# Side-chain swaps in a minibinder against a surface-adhesin protein E-like domain

The target was a surface-adhesin protein E-like domain-containing protein from Betaproteobacteria, possibly represented here by a single domain. The site lay across its β-strands and neighbouring loops, with a helix at one edge. All structures and binding outcomes below were computed, and none was measured.

Target sequence: MPTNAPNVVYAIDFDSLERQGDVVRFRDKLTYRVPDRTDSASGRLIKEKHMRRVMQCDRHMQGLLSGALYSDDGHMIEQVSFNAEQLVMSAIPAGSLAEFELNLVCSQPAKATPSANSAQP

Starting binder, 64 residues: SEEEENEVLQQLLWLQEELSEEEVQKAKKYMEKQIKAANKEGKKFTPEELLEMLNAYIEYLKKQ

Folding the sequences together gives this model.
Amino acid sequence: MPTNAPNVVYAIDFDSLERQGDVVRFRDKLTYRVPDRTDSASGRLIKEKHMRRVMQCDRHMQGLLSGALYSDDGHMIEQVSFNAEQLVMSAIPAGSLAEFELNLVCSQPAKATPSANSAQP
Amino acid sequence: SEEEENEVLQQLLWLQEELSEEEVQKAKKYMEKQIKAANKEGKKFTPEELLEMLNAYIEYLKKQ
């Protein structure tokens, strides 16, 4: 067991990453290693926060497509989702965890299919 | 409308990664009050204005 492990662990699901030009969509997860936050409605400890985000790499903007909170016993406490009309893009603050995510997901190789007429490698 | 602004607020709050649950609830209540008061005066906040207001309040909370 790590003696100095951070209380919060952040993870990006790179298998979920979908890139369309400047826009990337992906899932991420925030885990509270020692949960001390309690959902006021249920009284359950909040263990995991799952999100699906969209980011605009050149514009440094993000939006929330969906999210879910899970308790330490695996119950879903809360779920949200937003359709295209509801979706709001907001600026990613410099120095934030979201900016770190932006740099990671935006630096990934695109899964775009190469041009059919490309003669090079 | 107040309903549209509260939906924007919900999205912005979910994207906050460094707040405790108590801080999230405080920010939510503060922002809902501001939205309601402004709407009674016929004012509507843009998403950019809501984010600026939220960030300012979060900075206030961090200094407590």

In the starting model, the binder's first helix rested against target residues including L64, F82 and V88, and the following loop passed target R53 and L97. Each variant was made from, and compared with, the best design so far, called the parent sequence. Swaps always refer to binder residues.

## 1. E17D

Binder loop residue E17 formed a salt bridge with target R53 and touched L97, but lay near the target's acidic D28 and E101. With E17D, the binder was predicted to outperform the parent sequence.

D17 kept both favorable contacts and added a salt bridge to target K49, packing against L30 and a backbone hydrogen bond to Y32. Binder E18 also engaged target L97. The shorter side chain probably eased like-charge repulsion while still reaching the basic residues. The swap was carried forward.

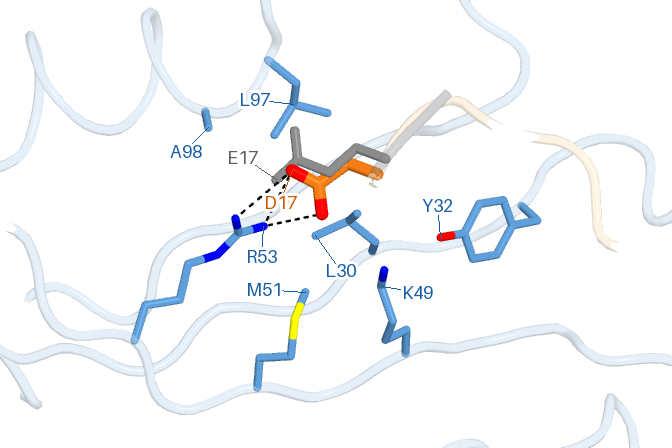
E17D near target L30, Y32, K49, R53 and L97, with the old side chain gray, the new one orange and target residues blue. Dashes in these pictures mark polar contacts in a single prediction; the text goes by what most predictions agree on, which may be fewer bonds.

## 2. Q11I

Q11, in the binder's first helix, lay against target F82 and V88 and hydrogen-bonded to the backbone of Q86 and V88. Under Q11I, predicted affinity for the target went down.

Isoleucine preserved the packing, but its side chain could form neither hydrogen bond, the likely cause of the loss. Binder Q10 and E21 also lost contact with target F82 and I46, respectively. The swap was dropped.

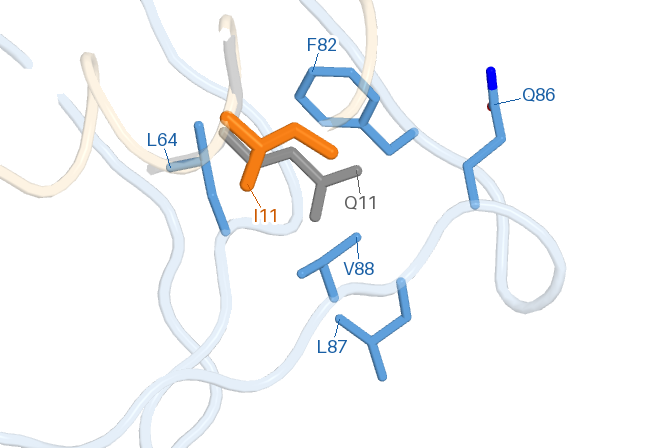
Q11I beside target F82, Q86 and V88.

## 3. W14Y+E18H+Q25E

W14, in the first helix, covered target K49, L64, G67, A68, L69, E78 and V80. Binder E18 touched target L97 and hydrogen-bonded to its backbone, while Q25, in the binder's second helix, had no stable contact. Modelled binding after W14Y+E18H+Q25E deteriorated sharply.

Y14 gained a hydrogen bond to target E78 but lost A68, H18 lost its hydrogen bond, and E25 only grazed target S40. Binder D17 also separated from target L97. The smaller ring and a loosened loop may both have contributed. None of the swaps was kept.

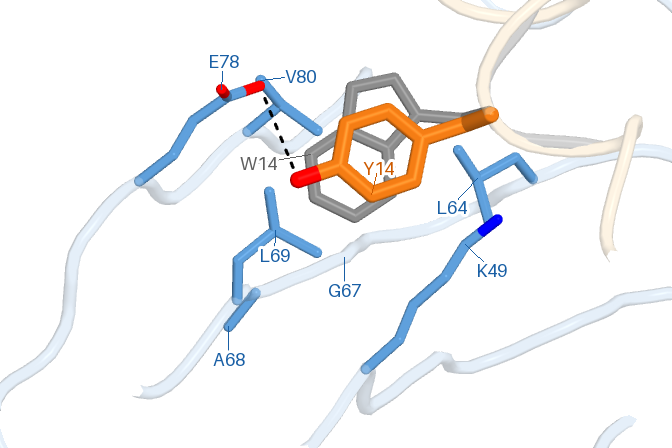
W14Y among target K49, L64, A68, L69, E78 and V80.

## 4. Q16L+D17S+E18R

In the binder loop, Q16 brushed target K49, D17 paired with target K49 and R53, and E18 bonded to the backbone of target L97. The prediction for Q16L+D17S+E18R was that binding was far down.

The variant could not be placed reliably, so its contacts were unknown. Removing two acids and adding an arginine plausibly made the loop a poor match for this basic patch. The parent sequence stood.

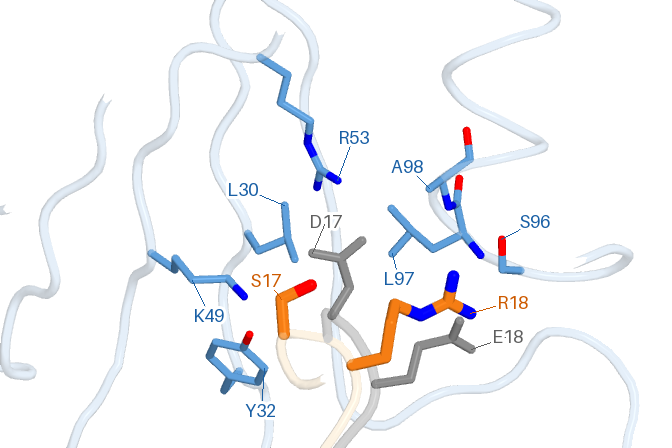
D17S and E18R, laid onto the parent sequence's pose, near target K49, R53 and L97.

## 5. Q11D+L15M+L51Y

Binder Q11 bonded to the backbone of target Q86 and V88, and L15, on the same helix, rested on target Q62, G63 and L64. L51, in the third helix, touched target S90. According to the prediction, Q11D+L15M+L51Y made the binder much worse at holding the target.

M15 kept leucine's partners, and Y51 added packing and a hydrogen bond at target A91. D11, however, lost the bond to target Q86 and the packing on V88, and binder Q10 and D17 each shed a contact. A carboxylate in this largely nonpolar spot was a plausible cause, though not an isolated one. The variant was discarded.

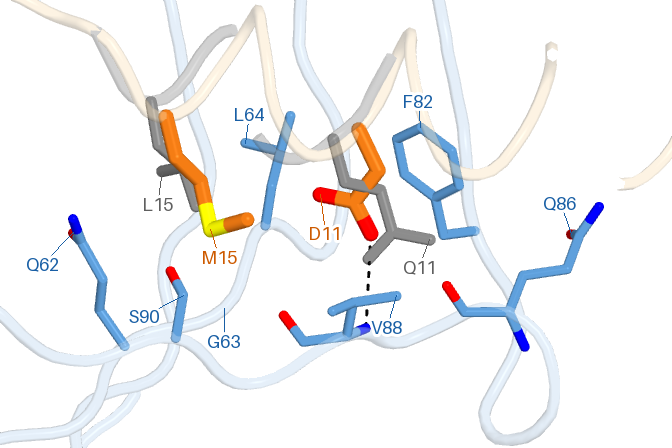
L15M and Q11D with target Q62, L64, F82, Q86 and V88.

## 6. W14L

Binder W14 spread its indole across the target strands, including L64, L69 and V80, and its backbone bonded to target K49. With W14L, the binder was predicted to underperform the parent sequence by a wide margin.

The binder adopted a different pose, with L14 on target Q62, G63 and L64, the patch previously occupied by binder L15. Leucine was probably too small to replace the broad ring. W14 was retained.

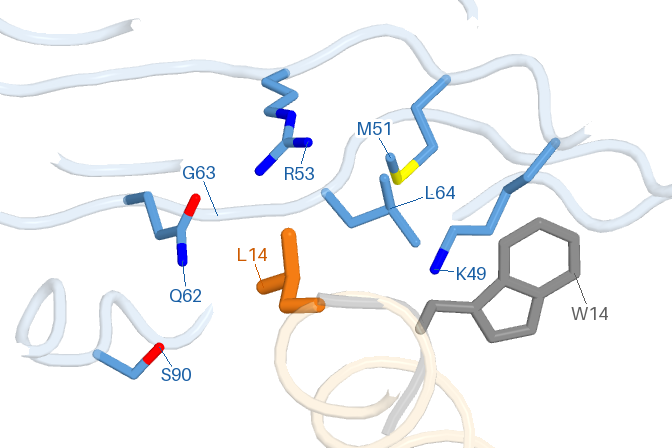
W14L near target K49, Q62, G63 and L64.

## 7. E18D+E23Y+L51I

Binder E18 contacted target L97, E23 in the second helix had no stable partner, and L51 touched target S90. Under E18D+E23Y+L51I, computed affinity went up.

D18 kept the hydrogen bond to the backbone of target L97 and now packed against S96. I51 stayed on target S90, and Y23 made no lasting contact. Binder L15 gained target R53, while binder D17 and E21 lost target K49 and I46, respectively. The shorter acid may have seated the loop better, but no single swap could be credited. All three were carried forward.

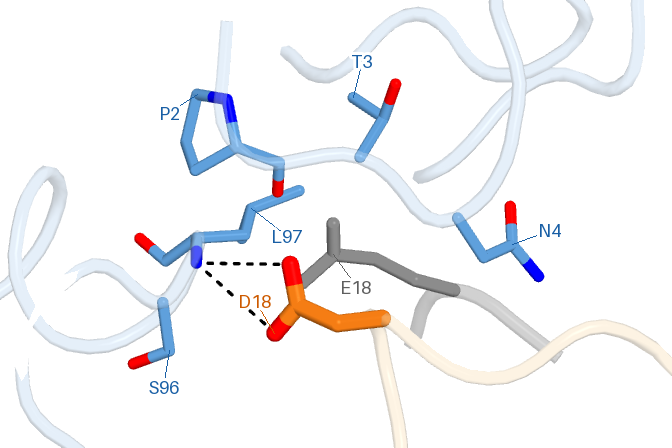
E18D beside target N4, S96 and L97.

## 8. W14I

In the updated parent sequence, W14 touched target M51 as well as its earlier partners. Predicted binding after W14I deteriorated severely.

No dependable pose emerged. As with leucine, a smaller aliphatic side chain seemed unable to anchor the helix across the strands. The swap was rejected.

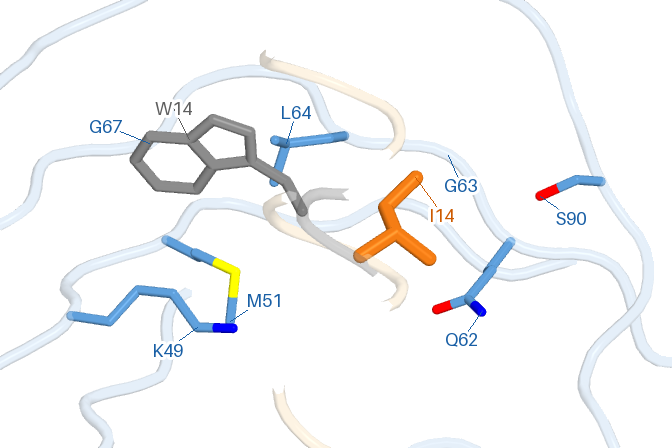
W14I with target K49, M51, L64 and G67.

## 9. L12I

L12, in the first helix, made only glancing contact with target V88 and S90. For L12I, the computed call was that binding was flat.

I12 still skimmed target V88, suggesting a peripheral position where this conservative change mattered little. The parent sequence was unchanged.

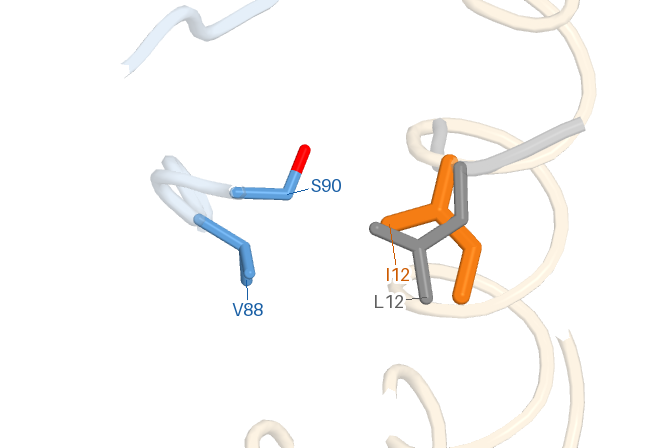
L12I near target V88 and S90.

## 10. L15N

Binder L15 sat against target R53, Q62, G63 and L64. According to the prediction, L15N left the binder far worse at holding the target.

The pose shifted, and N15 touched only target Q62. A small polar amide apparently could not supply leucine's nonpolar coverage of the strand. L15 was kept.

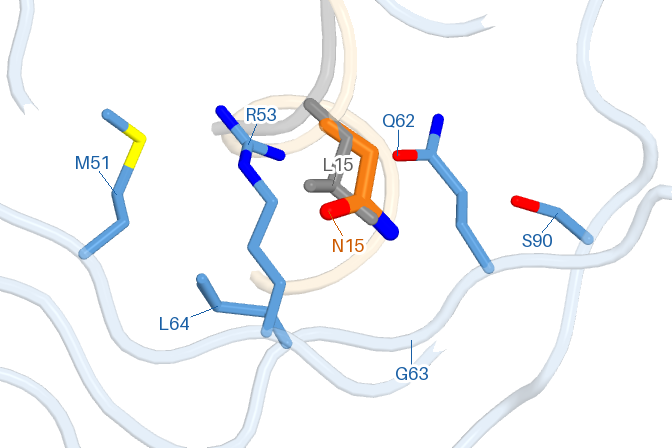
L15N with target R53, Q62, G63 and L64.

## 11. E7V+Q11N+L19R

E7, in the first helix, hydrogen-bonded to target Q86, and binder Q11 to the backbone of target Q86 and V88. Loop residue L19 scarcely reached target N4. With E7V+Q11N+L19R, the binder was expected to underperform the parent sequence.

V7 packed against target F82 and Q86, and R19 found no stable partner. N11 kept target F82 but bonded to the backbone of L64 in place of Q86 and V88. Its amide may have been too short to reach the target loop, although the other swaps could have contributed. None was adopted.

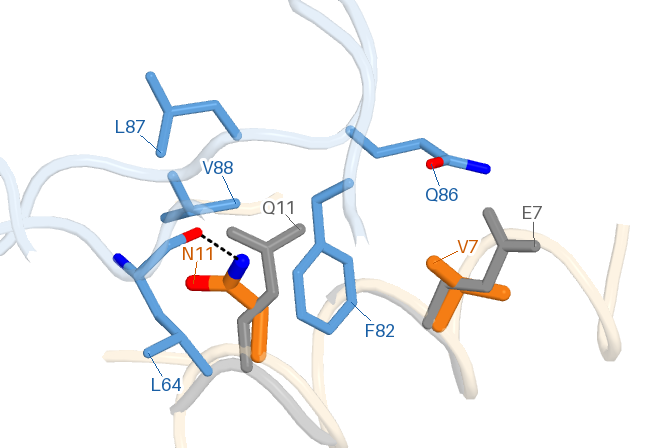
Q11N and E7V near target L64, F82, Q86 and V88.

## 12. L19F

Binder L19 lay at the interface rim, just brushing target N4. Under L19F, modelled affinity held steady.

F19 grazed target P2 instead, so the larger ring probably buried little extra surface. The swap was not carried forward.

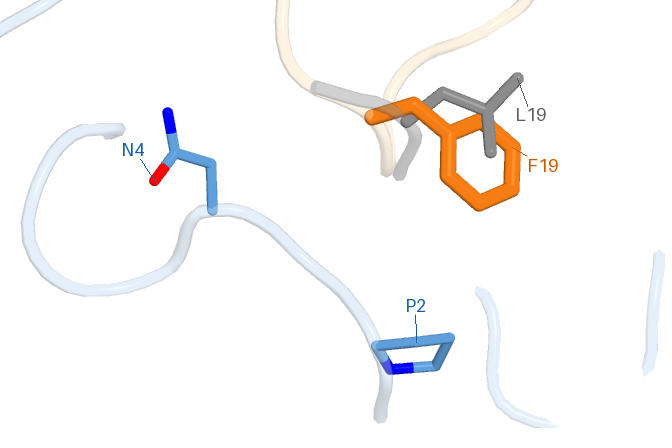
L19F beside target P2 and N4.

## 13. E7I

Binder E7 met the target through a hydrogen bond to Q86. Predicted binding after E7I improved.

I7 exchanged that bond for packing against target F82 and Q86. Covering the aromatic ring was probably worth more than a polar contact competing with water. Valine had made the same contacts in variant 11, suggesting that the loss there arose from its companion swaps. E7I entered the parent sequence.

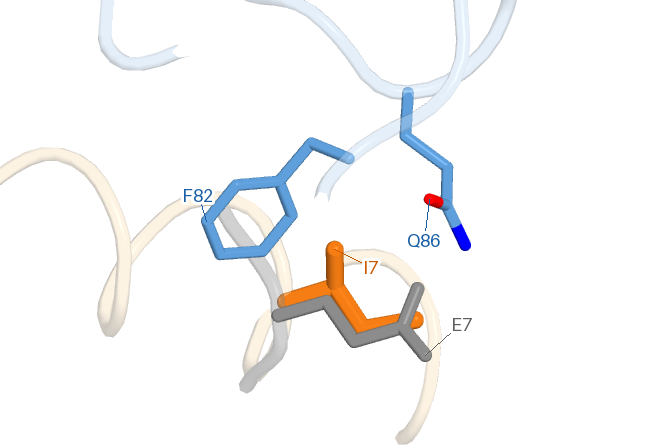
E7I against target F82 and Q86.

## 14. V8M+D17W+E21H

V8, in the first helix, touched target V88. Binder D17 lay against target L30 and L97 and paired with R53, while E21, in the second helix, formed a salt bridge with target R37. The prediction for V8M+D17W+E21H put binding steeply down.

The model gave no trustworthy placement. Losing both acids, or forcing an indole into aspartate's space, could have been responsible, but the effects were not separable. The variant was set aside.

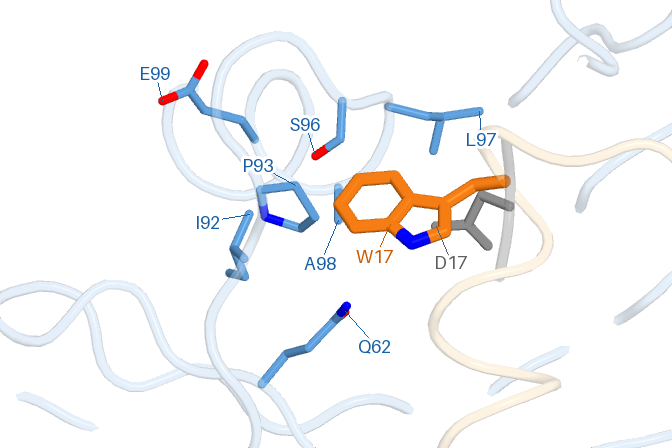
D17W, laid onto the parent sequence's pose, near target S96, L97, A98 and E99.

## 15. Q11I

With I7 now present, binder Q11 touched target F82, L87 and V88 and still bonded to the backbone of Q86 and V88. According to the prediction, Q11I made this binder much worse at holding the target.

The pose shifted, leaving I11 without stable contacts and stripping binder I7 and V8 of their packing. New links from binder L13 and D17 to target K49 did not compensate. Together with variant 2, this suggested that glutamine's hydrogen bonds helped secure the helix. Q11 stayed.

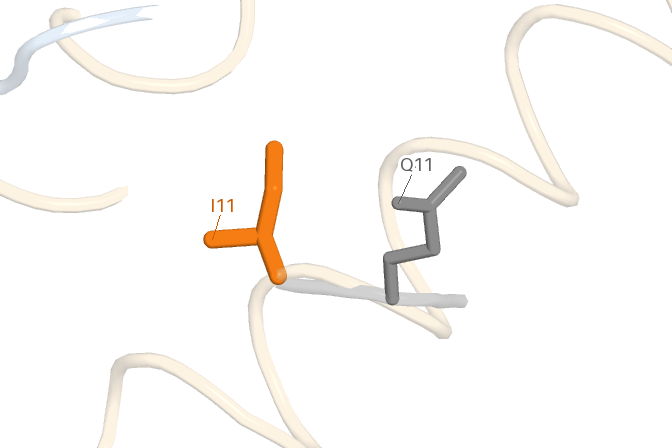
Q11I, with the old binder laid onto the new pose and no target residue near enough to draw.

## 16. D18T+E21M+K62V

Binder D18 touched target S96 and bonded to the backbone of N4 and L97. Binder E21 paired with target R37, and K62, in the third helix, rested on target P2. With D18T+E21M+K62V, the binder was predicted to perform like the parent sequence.

T18 kept the backbone bond to target N4 but traded S96 and L97 for A5. M21 left target R37 for D36, T38 and I46, and V62 only skimmed target P2 and T3. Binder D17 gained a backbone hydrogen bond to target Y32. Gains and losses may have cancelled, and the swaps were not kept.

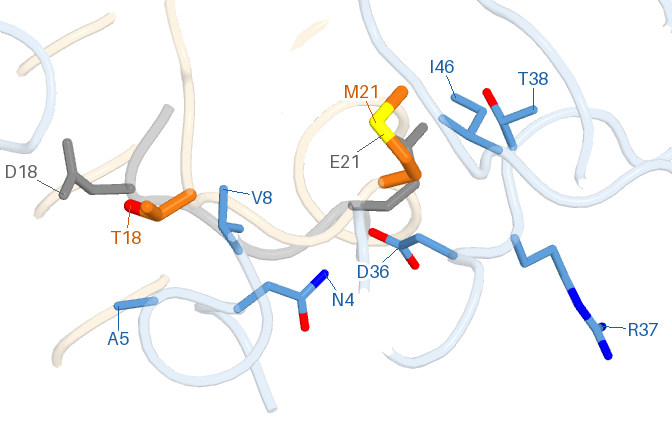
D18T and E21M with target N4, A5, D36, R37, T38 and I46.

## 17. L15D

Binder L15 covered target Q62, G63 and L64, alongside R53. Under L15D, predicted affinity went down sharply.

D15 formed a salt bridge with target R53 but lost the strand packing. The pose shifted, detaching binder D17 from target L97 and binder D18 from target N4 and S96. As with asparagine, polarity seemed a poor substitute for nonpolar surface, even with a complementary charge nearby. The swap was dropped.

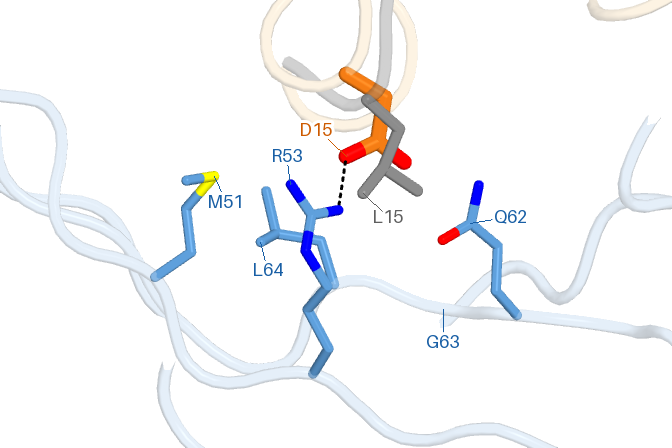
L15D near target R53, Q62, G63 and L64.

## Final design and what the predictions favored

The best design was variant 13, carrying E7I+D17 from E17D together with E18D+E23Y+L51I. It was predicted to bind far better than the starting binder, with a confidently modelled interface.

Final sequence: SEEEENIVLQQLLWLQDDLSEEYVQKAKKYMEKQIKAANKEGKKFTPEELIEMLNAYIEYLKKQ

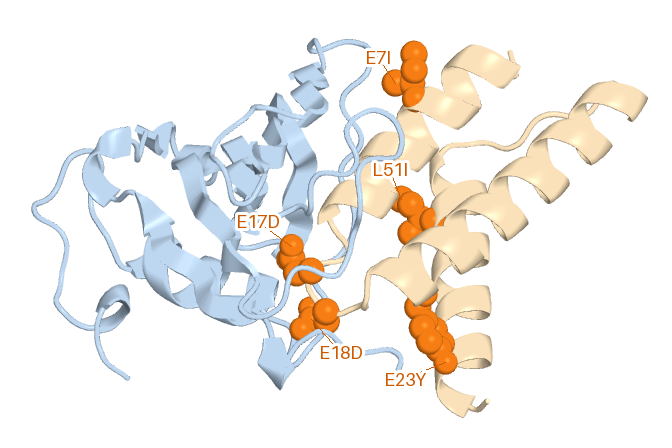
The final complex, with the target pale blue, the binder pale orange and side chains that differ from the start as orange spheres.

The predictions favored a first helix anchored by Q11, W14 and L15, each supported by single swaps. Position 11 suited glutamine, whose amide reached the backbone of target Q86 and V88. Position 14 called for tryptophan's broad ring across the strands, and position 15 for a nonpolar side chain such as leucine over target Q62 to L64. Isoleucine at position 7 added useful packing on target F82.

In the binder loop, aspartate was favored at position 17, pairing with target R53 while avoiding D28 and E101. Support for binder D18, Y23 and I51 was only collective, although Y23 touched target M1 and P2 in the final model. Positions 12 and 19 tolerated the hydrophobic swaps tried, and positions 18, 21 and 62 could change together without evident cost.

The predictions argued against smaller side chains at position 14, polar or charged ones at 15, any tested replacement of Q11, and combinations that removed the acid at 17.